Fitting a nanobody to a Bacillota N-acetyltransferase

This site on a Bacillota N-acetyltransferase mixes nonpolar side chains, charged groups and exposed backbone across helices and a strand. A binder must cover the greasy patches while compensating any polar group it takes away from water.

Target: MRELYGNERFEERIAKLVKNVSISLIARNDDGLIVGVLFGLTDFCYWLYITDLGVDRDYERQGIATKLMKTAHELAGGEKNIAVYLIANENAEAFYEKLGMVKSNDVMQYNHIEWTGWTVK

Starting nanobody: EVQLVESGGGLVQPGGSLTLSCAASGSISSLLATAWYRQAPGKKRELVAGIQDSGKTIYMDSVKGRFTISRDNAKNSVYLQMNSLRAEDTAVYYCAAFRDGGSGFDRYWGQGTLVTVSS

Backbone model:
Amino acid sequence: MRELYGNERFEERIAKLVKNVSISLIARNDDGLIVGVLFGLTDFCYWLYITDLGVDRDYERQGIATKLMKTAHELAGGEKNIAVYLIANENAEAFYEKLGMVKSNDVMQYNHIEWTGWTVK
Amino acid sequence: EVQLVESGGGLVQPGGSLTLSCAASGSISSLLATAWYRQAPGKKRELVAGIQDSGKTIYMDSVKGRFTISRDNAKNSVYLQMNSLRAEDTAVYYCAAFRDGGSGFDRYWGQGTLVTVSS
Repeated sequence: MRELYGNERFEERIAKLVKNVSISLIARNDDGLIVGVLFGLTDFCYWLYITDLGVDRDYERQGIATKLMKTAHELAGGEKNIAVYLIANENAEAFYEKLGMVKSNDVMQYNHIEWTGWTVK
Repeated sequence: EVQLVESGGGLVQPGGSLTLSCAASGSISSLLATAWYRQAPGKKRELVAGIQDSGKTIYMDSVKGRFTISRDNAKNSVYLQMNSLRAEDTAVYYCAAFRDGGSGFDRYWGQGTLVTVSS
């Protein structure tokens, strides 16, 4: 039995994700350590979907997530051209609303996957 | 603070090539991304190419296959190789950096370098 393969599968999934997303931003502290990441998919014309956004707990409330979001938006084509969509965890909704995002009730999903914490996060 | 200095602009005939350079006063390996923009007379500044900390690159459609953005962390520099230049590429080209320091989000601009493509 290969219990360690869970870690290998997680690393393989992350490598595949980074290869296939349009936007992959990494925020680093002064020592070069990764403290934030953003992955996104964009057509560079109309849409940017943020697939992942995470900031190290020790670096929260320093505006890193905001900086990641704004940078992704600009690289995708800018605020006047690109609509941004994401699925927010319940405890993050206030953050996105502070950025001027609004909830939408016209999103449809078809989700038959049994998700683990890693694949949802 | 990051200071950016562009160089390499000039006059070139259609079909020619130029390499633009952007030297940074701060480490570029700690930036979220660096990019080249251009602004033609009477037009808004537009993104031409970007390179993200991850190494992933982005190009506007009209320059794909002709322009290549790259970076050299040891020289603290970002480059734009421009091949098969056309008259419509004439513009002032600006280097930009997307900083993520501990004190807010800023996009830093260089002073620009003029590229003129004319026969």

Every structure and outcome here is computed, and none comes from a laboratory measurement. Numbering runs sequentially along each chain, without an antibody convention. Each design makes substitutions in the incumbent, the best nanobody so far.

1. Q: Binder D100, in CDR3, rests against target A27. Does D100L cost any predicted binding? A: No, predicted binding improves, and this design becomes the incumbent. L100 keeps target A27, adds target I64 and makes a backbone hydrogen bond to target K67, while binder S54 gains contact with target I26. Leucine probably suits these nonpolar neighbours better than a carboxylate does.

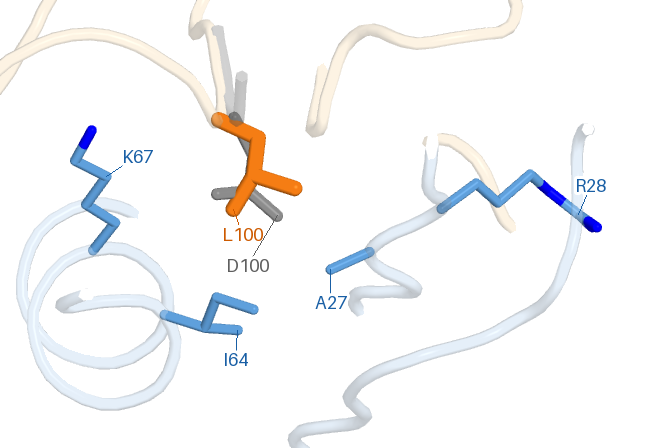
D100L with target A27, R28, I64 and K67, showing the old side chain in gray, the new in orange and target residues in blue. Each close-up shows one of several predicted models, with close polar atoms joined by dashes; the text goes by what most predictions agree on, which may be fewer bonds.

2. Q: Binder D53, in CDR2, touches target I26 and forms a salt bridge with target R28. Is it true that D53L is predicted to bind more poorly than the incumbent? A: Yes, far more poorly. No reliable complex emerges, so contacts cannot explain the result. A bulky nonpolar group may fit badly at this partly polar spot.

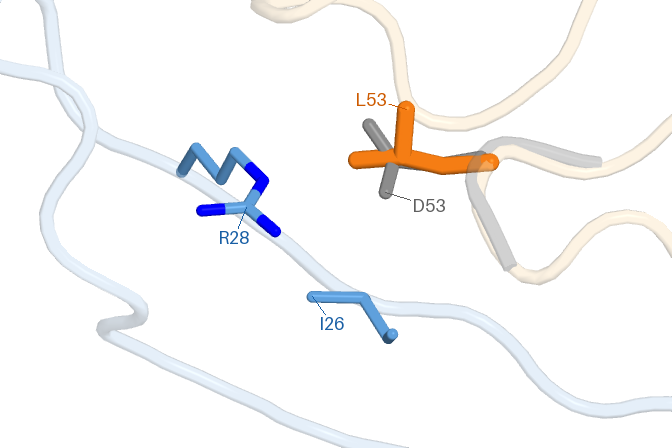
D53L beside target I26 and R28.

3. Q: Binder Q52 and S54, in CDR2, both hydrogen-bond to target S24; Q52 also touches target L25 and L75, and S54 target I26. Is Q52Y+S54N a better predicted binder than the incumbent? A: No, it is a poorer one. The nanobody shifts: Y52 bonds to the backbone of target F10 and lies against target F10, R13 and I14, while N54 only grazes target W115 and W118. Binder Y37, L47 and K56 each lose a contact. The larger side chains may not fit along the strand, though their effects cannot be separated.

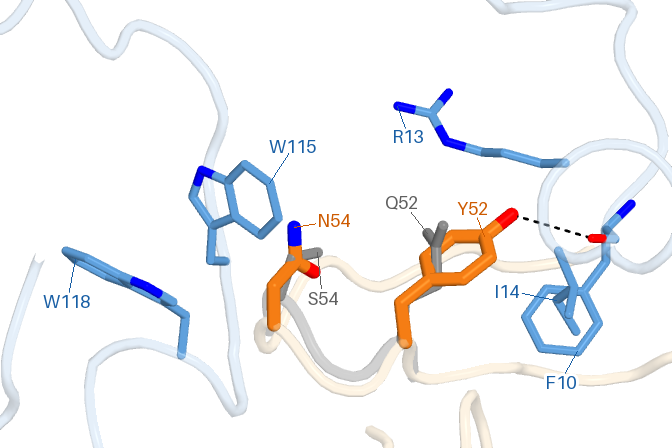
Q52Y+S54N, with the binders overlaid, near target F10, R13, I14, W115 and W118.

4. Q: Binder R107, in CDR3, lies against target E74 and forms a salt bridge with it. Does R107S cost anything in modelled binding? A: Yes, modelled binding weakens. S107 has no steady target contact, although binder Q52 gains packing against target S24. Serine is short and neutral, so losing the charge pair is the likely cause.

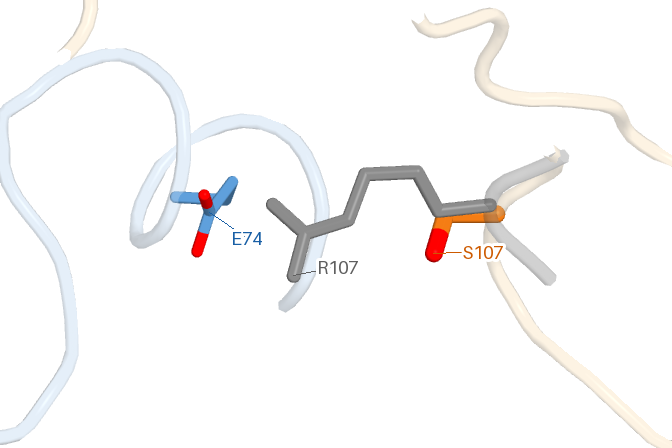
R107S beside target E74.

5. Q: Binder L32, in CDR1, touches target A27 and T71 in the incumbent. Would a colleague be justified in expecting poorer binding from L32I? A: Yes, the prediction agrees. I32 meets target L25 and L68 instead, and binder R107 loses its packing against target E74. Both isomers are greasy, which suggests that shape matters: isoleucine branches closer to the backbone.

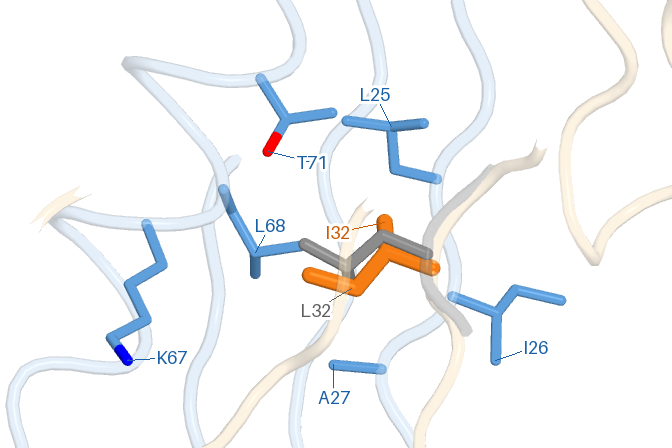
L32I among target L25, A27, L68 and T71.

6. Q: Binder D53 pairs with target R28, binder S54 hydrogen-bonds to target S24, and both touch target I26. Does D53L+S54Y make a better predicted binder? A: No, a far poorer one, with no dependable placement on the target. D53L alone has the same effect, so this design says little about tyrosine at binder position 54.

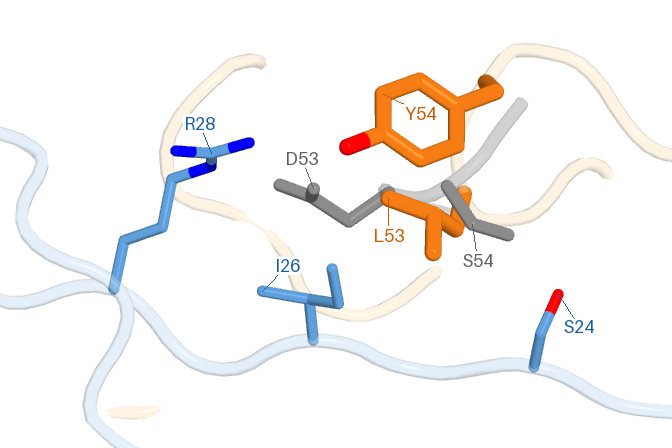
D53L+S54Y with target S24, I26 and R28.

7. Q: Binder I58, in CDR2, sits against target F44 and L75. Does I58Y sacrifice any predicted binding? A: Yes, a great deal. The complex is too uncertain to assign contacts. Tyrosine's ring and hydroxyl are plausibly too large or too polar for this hydrophobic patch.

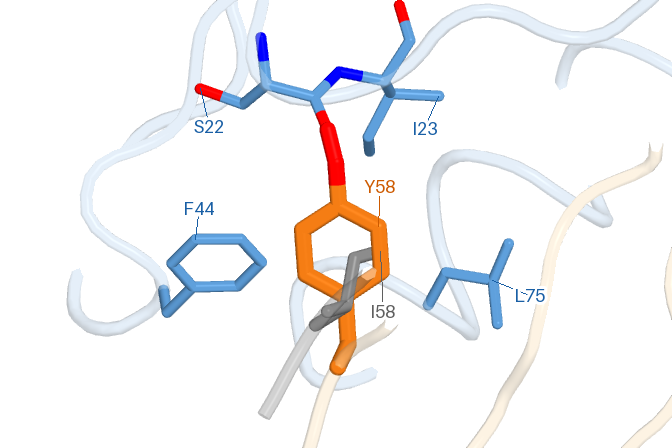
I58Y with target S22, I23, F44 and L75.

8. Q: In CDR3, binder F98 lies across target T71, E74 and L75, while binder G104 just brushes target K67. Is it true that F98L+G104R has weaker computed binding? A: Yes, much weaker, and no trustworthy arrangement is found. Removing the aromatic face from the target helix could be responsible, as could placing arginine near a target lysine. Neither substitution is tested alone.

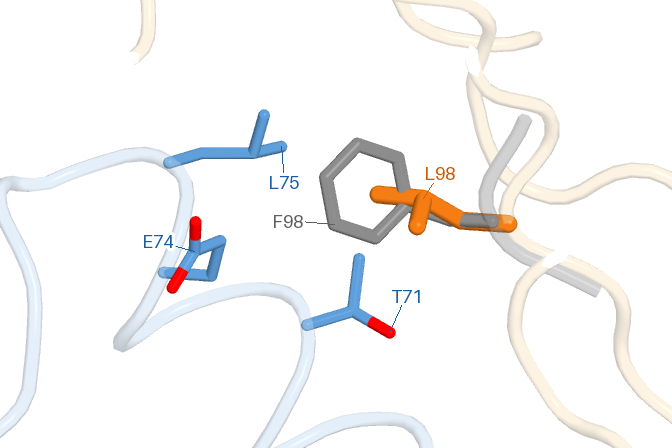
F98L with target T71, E74 and L75.

9. Q: Binder K56, in CDR2, hydrogen-bonds to the backbone of target K19 and V21 and touches target V21 and S22. Is K56R expected to bind better than the incumbent? A: No, it is expected to bind more poorly. R56 keeps both bonds and adds one to the backbone of target V18, but loses packing against target V21; binder S54 also loses target I26. The broader guanidinium group may cost more in fit than the extra bond repays.

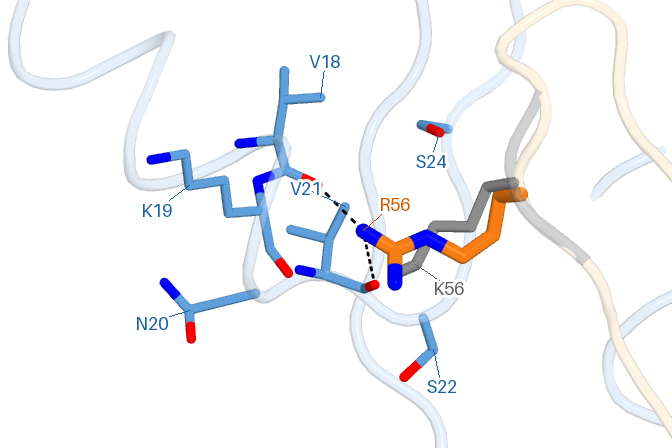
K56R with target V18, K19, V21 and S22.

10. Q: Binder Q52 bonds to the backbone of target S24 while touching target L25 and L75. Does Q52L carry a cost in predicted binding? A: Yes, a large one, and the nanobody has no reliable position. Leucine offers nonpolar surface, but its side chain cannot hydrogen-bond, which probably leaves target backbone without a partner.

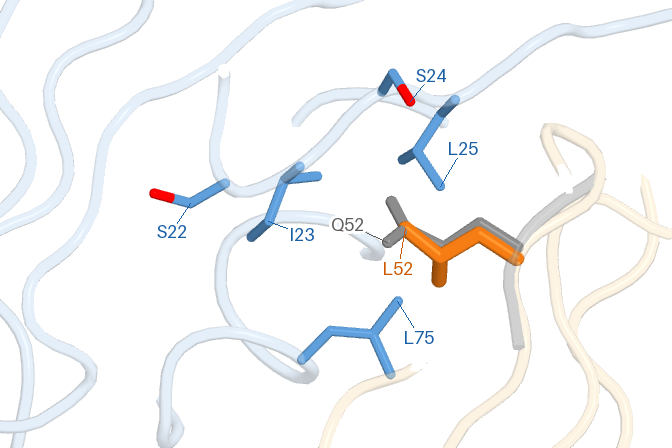
Q52L with target S22, I23, S24, L25 and L75.

11. Q: Q52I replaces the same binder glutamine, beside target S24, L25 and L75. Is a suspicion of poorer binding borne out by the prediction? A: Yes, predicted binding is far poorer, again without a credible complex. The similar results for two nonpolar shapes point to the missing amide as the likely cause.

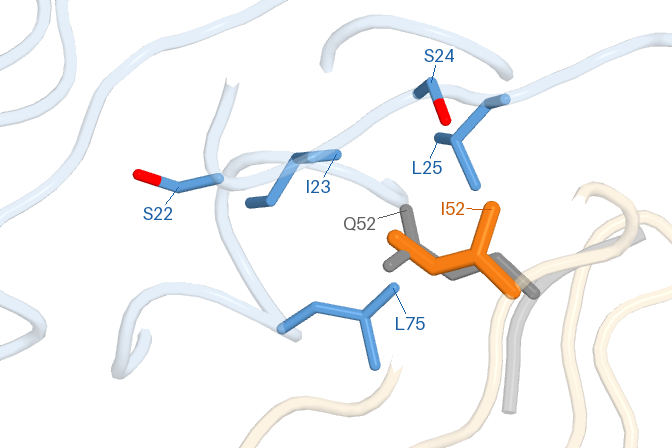
Q52I with target S22, I23, S24, L25 and L75.

12. Q: Binder D53 contacts target I26 and R28, and binder G104 skims target K67. Is D53S+G104A a better predicted binder than the incumbent? A: Yes, and both substitutions carry forward. S53 gives up the salt bridge but stays against target I26 and hydrogen-bonds to its backbone; A104 only grazes target T66 and K67. Binder Q52 adds a bond to the backbone of target S22 and contact with target I23, the backbone of binder S103 bonds to target K67, and binder S54 loses target I26. A small polar residue may seat CDR2 better along the strand, although neither substitution can be credited alone.

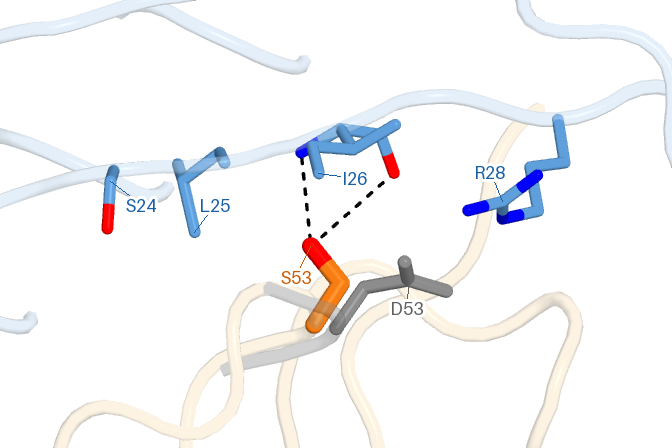
D53S with target S24, L25, I26 and R28.

13. Q: Binder R107 still forms its salt bridge with target E74. Does R107K cost any modelled binding? A: No, modelled binding holds about level, and the incumbent stays. K107 keeps both the packing and the salt bridge, and binder G102 gains a backbone hydrogen bond to target K67. Together with R107S, this suggests that a long, positive side chain is what matters.

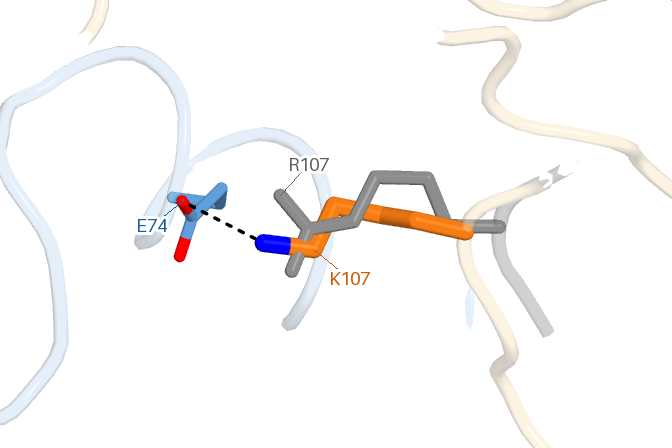
R107K beside target E74.

14. Q: Binder A33, in CDR1, scarcely reaches target L25 and L75, and binder I58 rests on target F44 and L75. Is it true that A33V+I58Y is predicted to bind more poorly? A: Yes, far more poorly, with no dependable structure to inspect. I58Y is already very damaging alone, so it probably suffices here, and the effect of A33V remains unknown.

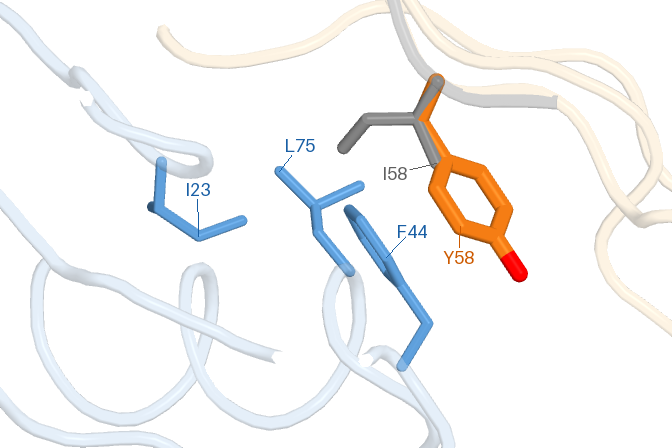
I58Y, overlaid on the earlier design's pose, with target I23, F44 and L75.

15. Q: Binder S29, in CDR1, makes only glancing contact with target R28. Is the S29Q design a better predicted binder? A: No, the two are on par, and the incumbent stays. Q29 likewise just brushes target R28, while binder S54 regains target I26. The position seems too peripheral for this exchange to matter.

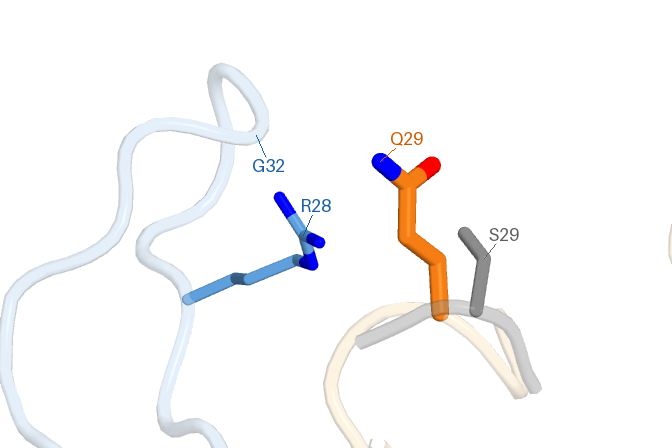
S29Q near target R28 and G32.

16. Q: Binder R99, in CDR3, hydrogen-bonds through its backbone to target K67. Does R99P cost anything in predicted binding? A: No, predicted binding improves, and this design becomes the incumbent. P99 hardly contacts target K67, so the contacts do not explain the gain. Proline may stiffen the loop in a useful shape, or removing a positive charge near that lysine may help.

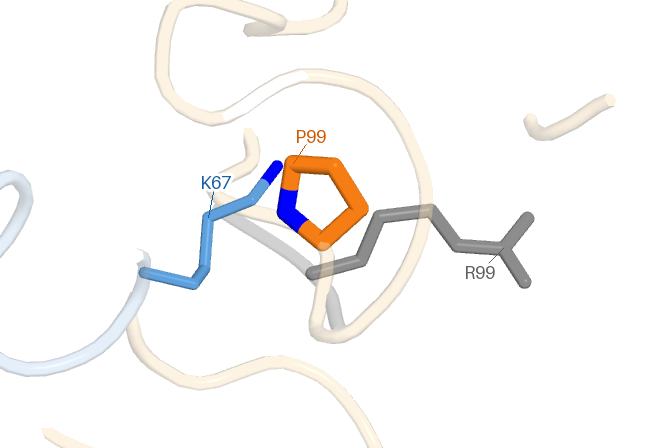
R99P beside target K67.

The best design overall is D53S+R99P+D100L+G104A. It is predicted to bind far better than the start, with a confidently modelled interface.

Final nanobody: EVQLVESGGGLVQPGGSLTLSCAASGSISSLLATAWYRQAPGKKRELVAGIQSSGKTIYMDSVKGRFTISRDNAKNSVYLQMNSLRAEDTAVYYCAAFPLGGSAFDRYWGQGTLVTVSS

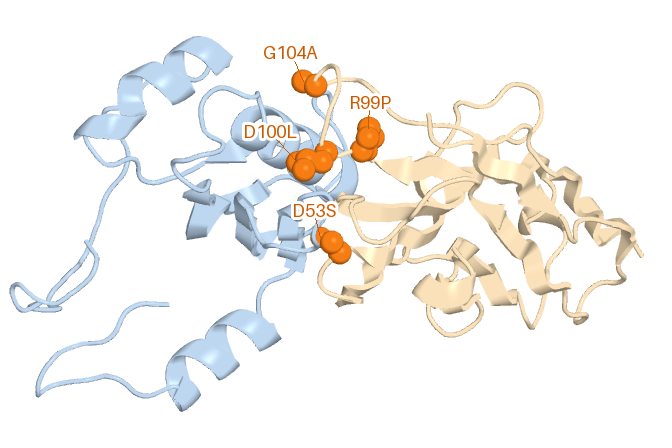
The whole final complex, with the target pale blue, the binder pale orange and side chains that differ from the start as orange spheres.

Along the target's strand and the residues just before it, the predictions favor a polar CDR2 that bonds to backbone. Binder Q52 supplies an amide for target S22 and S24, the small binder residues S53 and S54 meet target I26 and S24, and binder K56 suits target K19 and V21 better than arginine does. A salt bridge to target R28 appears dispensable.

On the nonpolar surface, they favor well-fitted hydrophobic side chains: binder L32 against target A27, L68 and T71, binder L100 against target A27 and I64, and binder L47, I58 and F98 around target L75. Target E74 takes a hydrogen bond from binder Y37 and a positive partner, arginine or lysine, at binder position 107. Target K67 is met by the backbone of CDR3, a loop that fares better with proline at 99.

In the binder, the predictions disfavor leucine or isoleucine at 52, leucine at 53, isoleucine at 32, tyrosine at 58 and serine at 107. Q52Y+S54N and F98L+G104R are disfavored as pairs.